The target is Replication factor A protein 3 from Pucciniomycotina.

Target sequence: MERPTPRVNSARLQDHIGKTVRLIGKVISLEGESALLETSDSGQVTVKLSRTSNFADVYVEVIGRVSEDLSITELASINMGDKIDMDLVEKTVELTHRHPDIFPSSE

Starting minibinder sequence: LNLSPKERARLEALIQQLAIILGMNRYGIPDPEGRRMIRRYNTDPVFHRKFMAFVEEVLDAHFQ

Predicted starting complex, target first:
Amino acid sequence: MERPTPRVNSARLQDHIGKTVRLIGKVISLEGESALLETSDSGQVTVKLSRTSNFADVYVEVIGRVSEDLSITELASINMGDKIDMDLVEKTVELTHRHPDIFPSSE
Amino acid sequence: LNLSPKERARLEALIQQLAIILGMNRYGIPDPEGRRMIRRYNTDPVFHRKFMAFVEEVLDAHFQ
């Protein structure tokens, strides 16, 4: 059974507690075991970093599990460079949920 | 599509940015979902048409 990895913004985190999601964010701060990201809908999310984490760019994509406090526990991440149009990200995130035949969000 | 060369260049740049966002481009390592979407885009005409409709919808929303 394929597990979906829906794309989310801050507003959608509470709908995905306990599930794995994908989120693109701008790295605001890094402190040891956690990072703070600004999301595409101008929210903030705390990421609990894995031991192999390598947040090196201004923008990153995190794949991880959403906790009840709406933090994300990192399973994987991808450095996205320093030139991401976060407004385009926001439009993309919201529209992926309207196209479940392309982007399955839940099973 | 009757786009000027300037409009076409802008559209191509936005599509490239969207491919980056979706995990499908070559600047980041394509992830497994991105690879699957690229394969379907290139081999499945129904998926190709649906994906292009999605892209147009995103770009229309972005230009508002």

All structures and all effects on binding described here are computed estimates, and none has been tested by experiment.

The first candidate, H62->F, gives predicted affinity on a par with the template, the best design so far, which is kept. In helix 3 of the binder, H62 hydrogen-bonds to target D85 and D87 and rests against D87 and L88. Phenylalanine cannot form these bonds but lies against the same residues, so ring contact may make up for them.

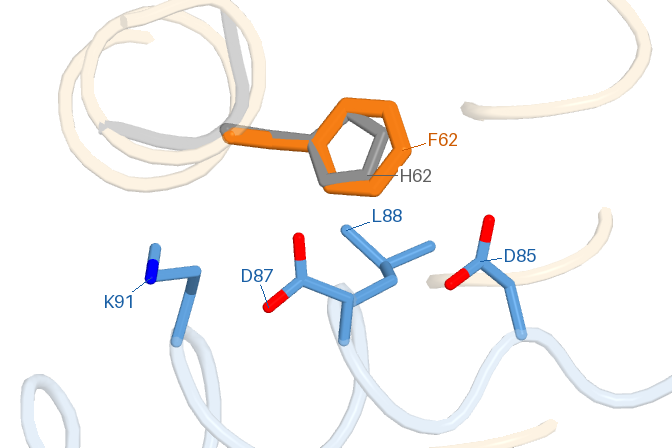
H62->F beside target D85, D87, L88 and K91, with the old side chain in gray, the new one in orange and target residues in blue. Here and below, any dashes link polar atoms that lie close in one sampled model; the description keeps to bonds found in a majority of the models.

Set against the template, the F54->S variant is predicted to bind more weakly. Also in helix 3, F54 fills a largely nonpolar patch formed by target L95, T96, H99, I102 and F103. The small, polar serine reaches only L95, and new contacts from binder F51 and H62 apparently cannot replace the buried ring.

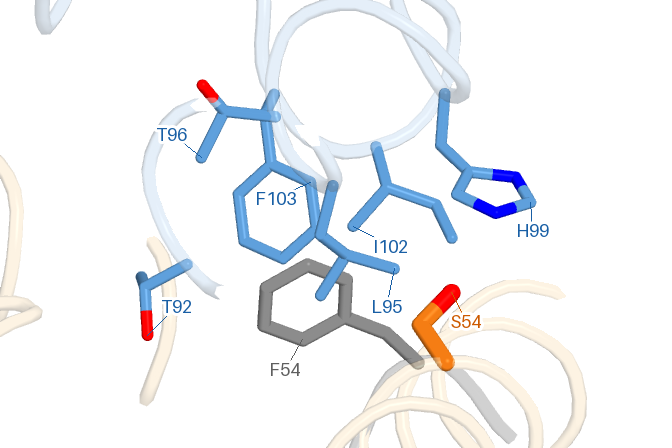
F54->S with target T92, L95, T96, H99, I102 and F103.

The swap F54->H is expected to weaken the complex. Histidine keeps a ring against target L95, H99 and I102 and adds a hydrogen bond to H99, but it loses T96 and F103. Nonpolar coverage seems to be worth more here than the added bond.

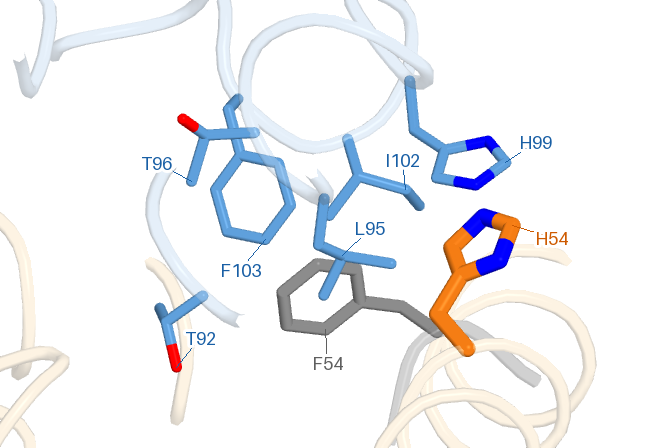
F54->H with target T92, L95, T96, H99, I102 and F103.

If K50->L is made, the candidate is predicted to match the template, which stays. K50, in binder helix 3, forms a salt bridge with target D101 and leans on I102. Leucine keeps only the I102 contact, suggesting that the charge pair adds little, as is common where water competes for the charges.

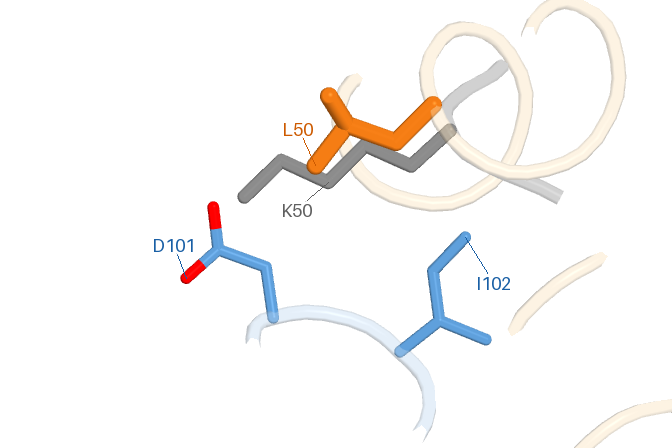
K50->L with target D101 and I102.

The R36->M variant also comes out at parity in predicted affinity and is not kept. In binder helix 2, R36 pairs with target E2, whereas methionine only grazes target M1. Small gains appear elsewhere, including a hydrogen bond from binder Y27 to the backbone of target N79, so the salt bridge is either dispensable or compensated.

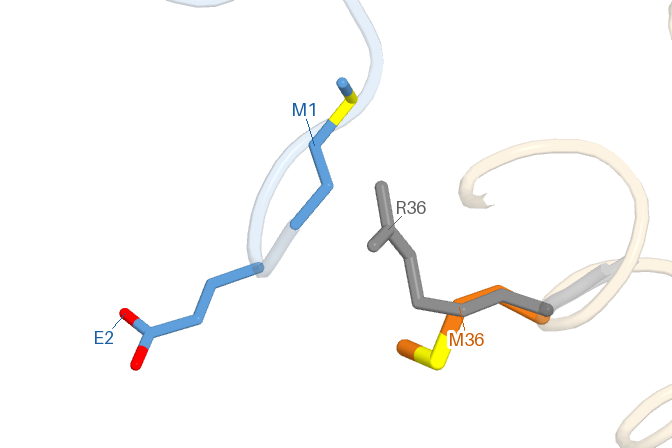
R36->M with target M1 and E2.

Between the F54->L variant and the template, the variant is the weaker predicted binder. Leucine still meets target L95, H99 and I102 but not T96 or F103, and binder E57 loses its hold on target L95 and H99. Hydrophobicity alone appears insufficient without the breadth of the phenyl ring.

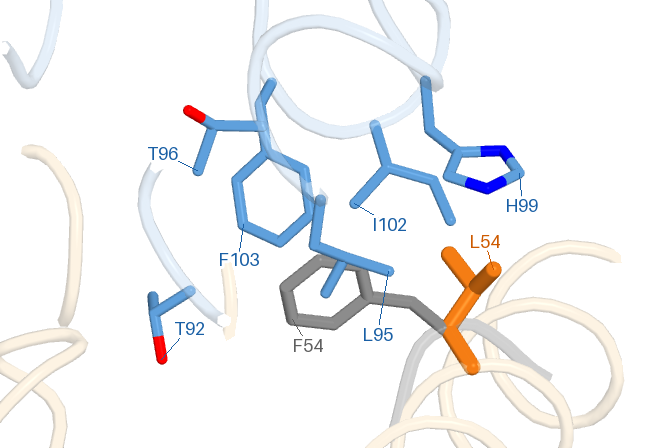
F54->L with target T92, L95, T96, H99, I102 and F103.

The swap E57->Q is expected to leave the strength of the complex unchanged, and the template stands. In binder helix 3, either side chain lies along target L95 and hydrogen-bonds to H99. The amide is about the same size as the carboxylate, so the negative charge seems unnecessary.

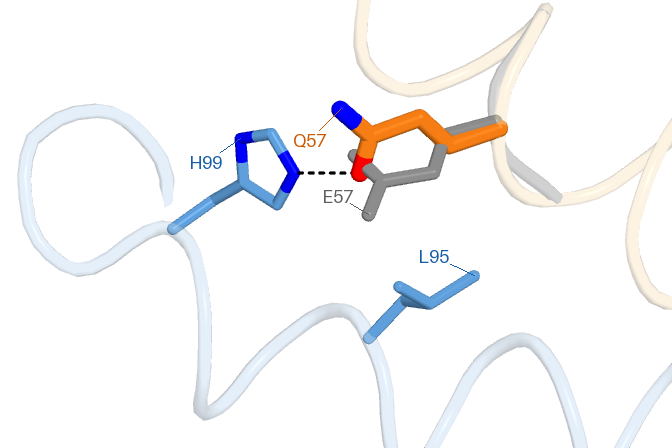
E57->Q with target L95 and H99.

With F54->T in place, the template is predicted to remain the better binder. The short, branched threonine touches target L95 and H99 but leaves T96, I102 and F103, and binder E57 again loses its contacts. Incomplete filling of the patch is the likely cause.

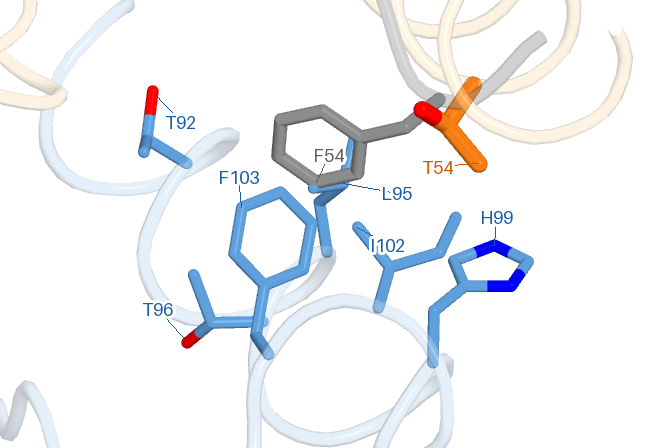
F54->T with target T92, L95, T96, H99, I102 and F103.

The L18->W variant shows a large loss of predicted affinity. L18, in binder helix 1, sits against target T92. Tryptophan keeps that contact and adds both L88 and a hydrogen bond to T92, so the contacts do not explain the loss. The bulky indole may be hard to accommodate between the helices.

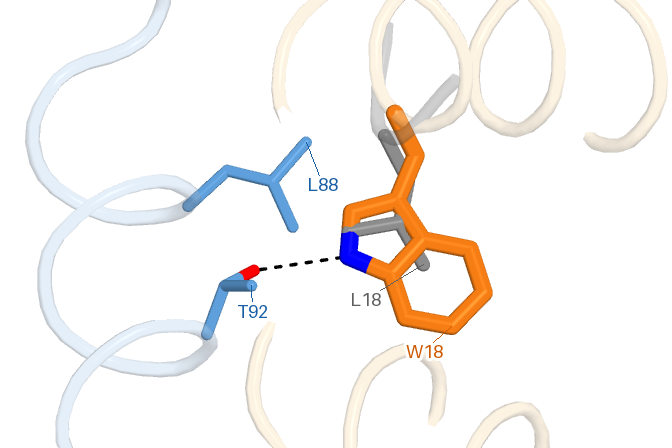
L18->W with target L88 and T92.

The V58->F variant and the template are predicted to bind about equally, and the template is retained. In binder helix 3, V58 touches target L95, while the ring turns to L88 instead. Binder L14 also settles against L88, but binder Q17 and H62 lose hydrogen bonds to target D85, and binder A61 leaves target K91. Gains and losses may cancel.

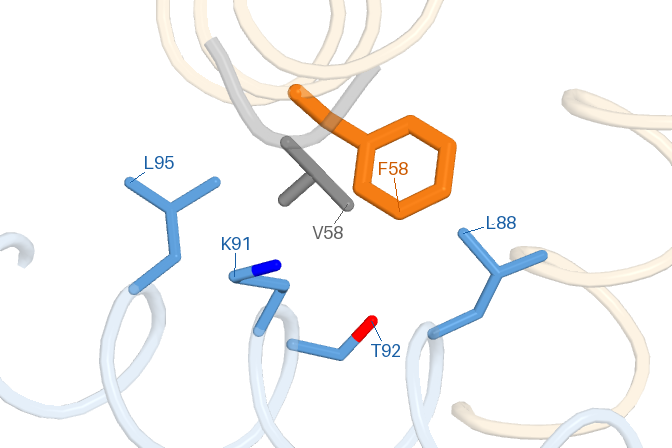
V58->F with target L88, K91, T92 and L95.

The swap F54->Q is expected to loosen the complex. Glutamine touches target L95 and H99 and hydrogen-bonds to the latter, but gives up T96, I102 and F103, while binder E57 loses its own bond to H99. As with histidine, a polar bond seems a poor exchange for the phenyl ring.

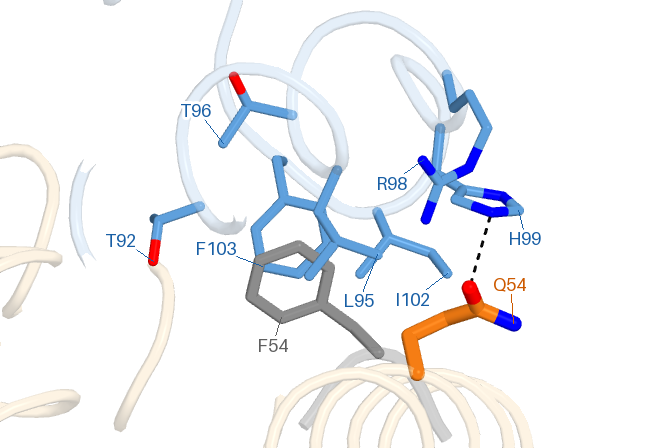
F54->Q with target T92, L95, T96, R98, H99, I102 and F103.

If L14->A is introduced, the template is predicted to be outperformed by a wide margin, and this candidate takes its place. Position 14, in binder helix 1, only brushes target L88 as either leucine or alanine, and the one new contact is between binder K50 and target D101. This hardly explains so large a gain. Alanine favors helices and may relieve crowding, though that remains conjecture.

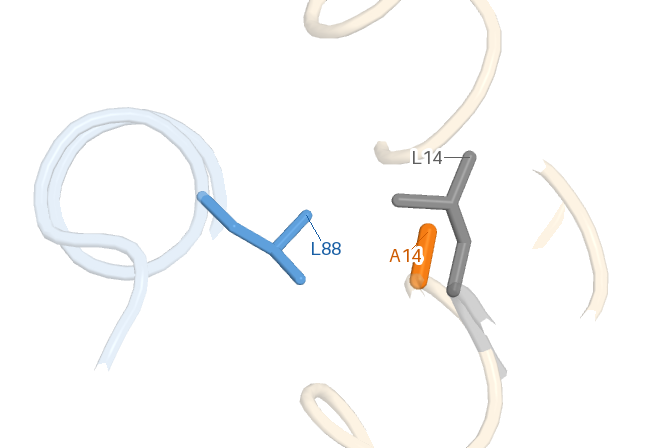
L14->A with target L88.

On the new template, A61->I brings a large loss of predicted affinity. Near the end of binder helix 3, A61 fits against target K91, yet the larger isoleucine finds no lasting contact. Neighboring H62 loses its hydrogen bonds to target D85 and D87, although binder E33 gains contacts with target P4 and T5. The branched side chain probably keeps this end of the helix from seating closely.

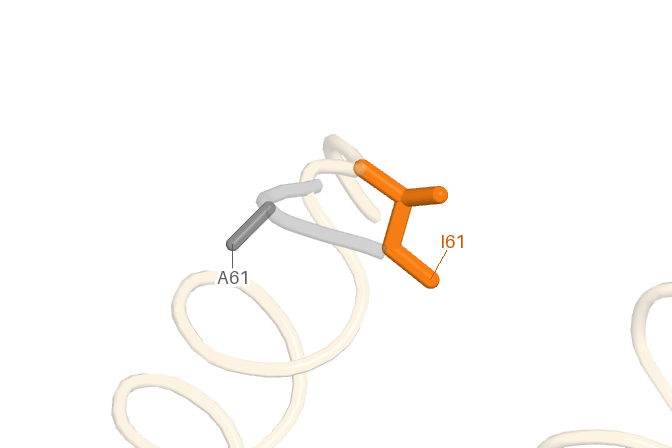
A61->I, with the old binder laid onto the new pose and no target residue near enough to be drawn.

Compared with the template, the V58->L variant is predicted to bind less tightly. Valine now touches target T92 and L95, and leucine extends to L88 and K91 as well, but binder L18 comes off T92 and binder A61 off K91. Leucine may displace its neighbors without adequate return. Size alone is an unlikely explanation, since phenylalanine was tolerated on the earlier template.

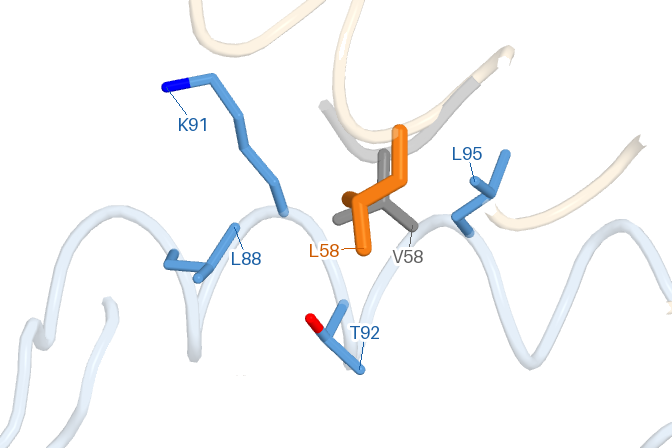
V58->L with target L88, K91, T92 and L95.

The swap A19->K is expected to leave binding much as it was, and it is not carried forward. Neither residue at this helix 1 position makes a lasting contact with the target. Binder Y27 trades its contact with target M80 for a hydrogen bond to target D57, apparently with no net effect.

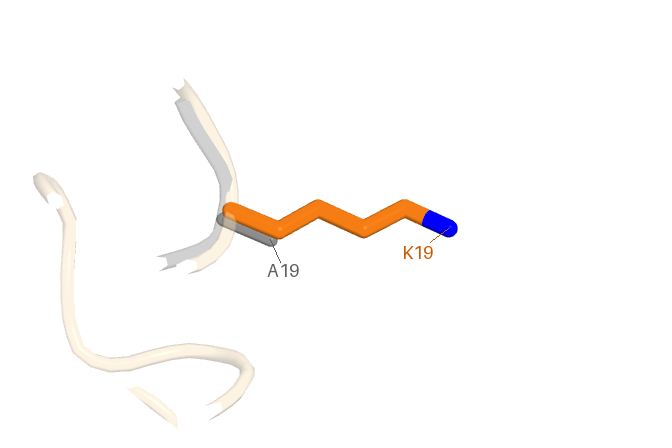
A19->K, with no target residue near enough to be drawn.

Should N42->Y go ahead, the candidate is predicted only to equal the template, which is kept. This position in binder helix 2 has no persistent target contact before or after the swap, so the aromatic ring presumably has nothing on the target to cover.

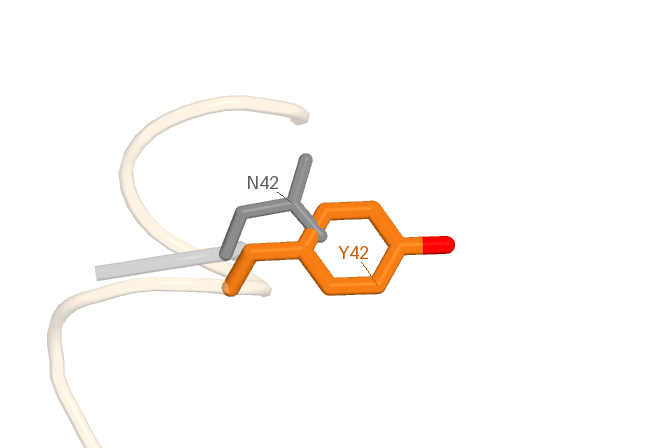
N42->Y, with no target residue near enough to be drawn.

The Q17->L variant gives a gain in predicted affinity and becomes the template, with L14->A retained. In binder helix 1, Q17 lies against target I84 and D85 and hydrogen-bonds to the backbone of K83 and D85. Leucine instead meets target T92, and the pose shifts. Binder Q16 takes over the backbone bonds and the I84 contact, while binder L18 leaves T92 and binder I21 leaves target I24 and L88. The gain probably reflects this reseating of the helix, which places a nonpolar side chain on T92 while preserving the polar anchor.

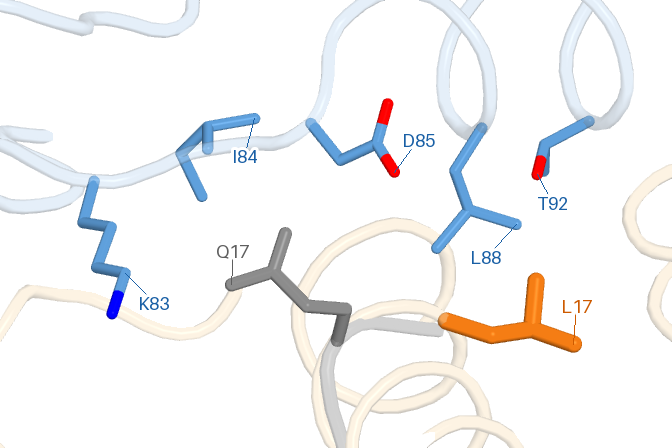
Q17->L with target K83, I84, D85, L88 and T92.

Tried on this template, the F54->L variant is predicted to bind far more weakly. Leucine now reaches target H99, I102 and F103 but misses L95 and T96. Binder L17 and V58 both lose target T92, and binder E57 exchanges its hydrogen bond to target H99 for a salt bridge with R98. On either template leucine covers only part of the patch, and here the disturbance seems to spread to helix 1.

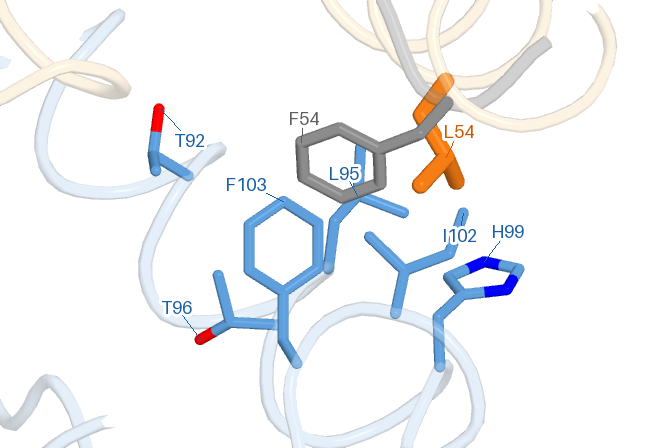
F54->L with target T92, L95, T96, H99, I102 and F103.

The swap K50->I is expected to leave the complex about as stable as before, so the template is unchanged. Isoleucine rests against target D101 and I102, as lysine does, but forms no salt bridge with D101. Together with the leucine result, this suggests that a hydrocarbon side chain is sufficient here.

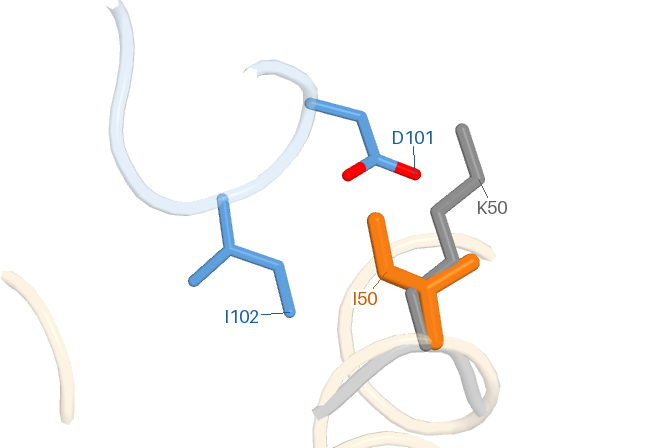
K50->I with target D101 and I102.

The best design overall is L14->A + Q17->L, which has a confidently modeled interface and is predicted to bind far better than the starting minibinder.

Final sequence: LNLSPKERARLEAAIQLLAIILGMNRYGIPDPEGRRMIRRYNTDPVFHRKFMAFVEEVLDAHFQ

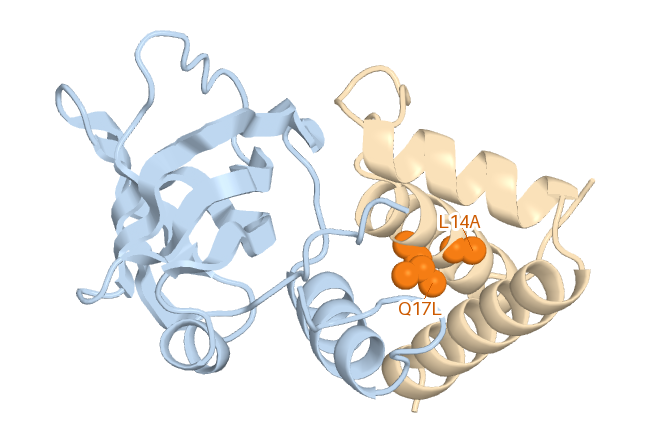
The whole final complex, with the target in pale blue, the binder in pale orange and the side chains that differ from the start as orange spheres.

For this target, the predictions favor close nonpolar packing along the surface from L88 to F103. The clearest preference is for phenylalanine at binder position 54, spanning target L95, T96, H99, I102 and F103; every smaller or more polar replacement tried lowers predicted affinity. Binder L17 and V58 cover target T92, with V58 also on L95, and alanine is favored at positions 14 and 61. The final model also places binder I20 against target I24, L88, V89 and T92, binder I21 and M37 against target F103, and binder F47 against target I102, although these positions were not varied.

Polar contacts surround this core. Binder Q16 hydrogen-bonds to the backbone of target K83 and D85, binder D31 and E33 pair with target R22, and binder R26 pairs with target D57, all likewise untested by swaps. Those that were varied prove flexible: the predictions tolerate methionine at binder position 36, leucine or isoleucine at 50, glutamine at 57 and phenylalanine at 62. They disfavor tryptophan at 18, leucine at 58 and isoleucine at 61, and show no benefit from the swaps at 19 and 42, away from the interface. Added bulk or an extra hydrogen bond is therefore no assurance of tighter predicted binding, particularly where it disturbs the fit of neighboring side chains.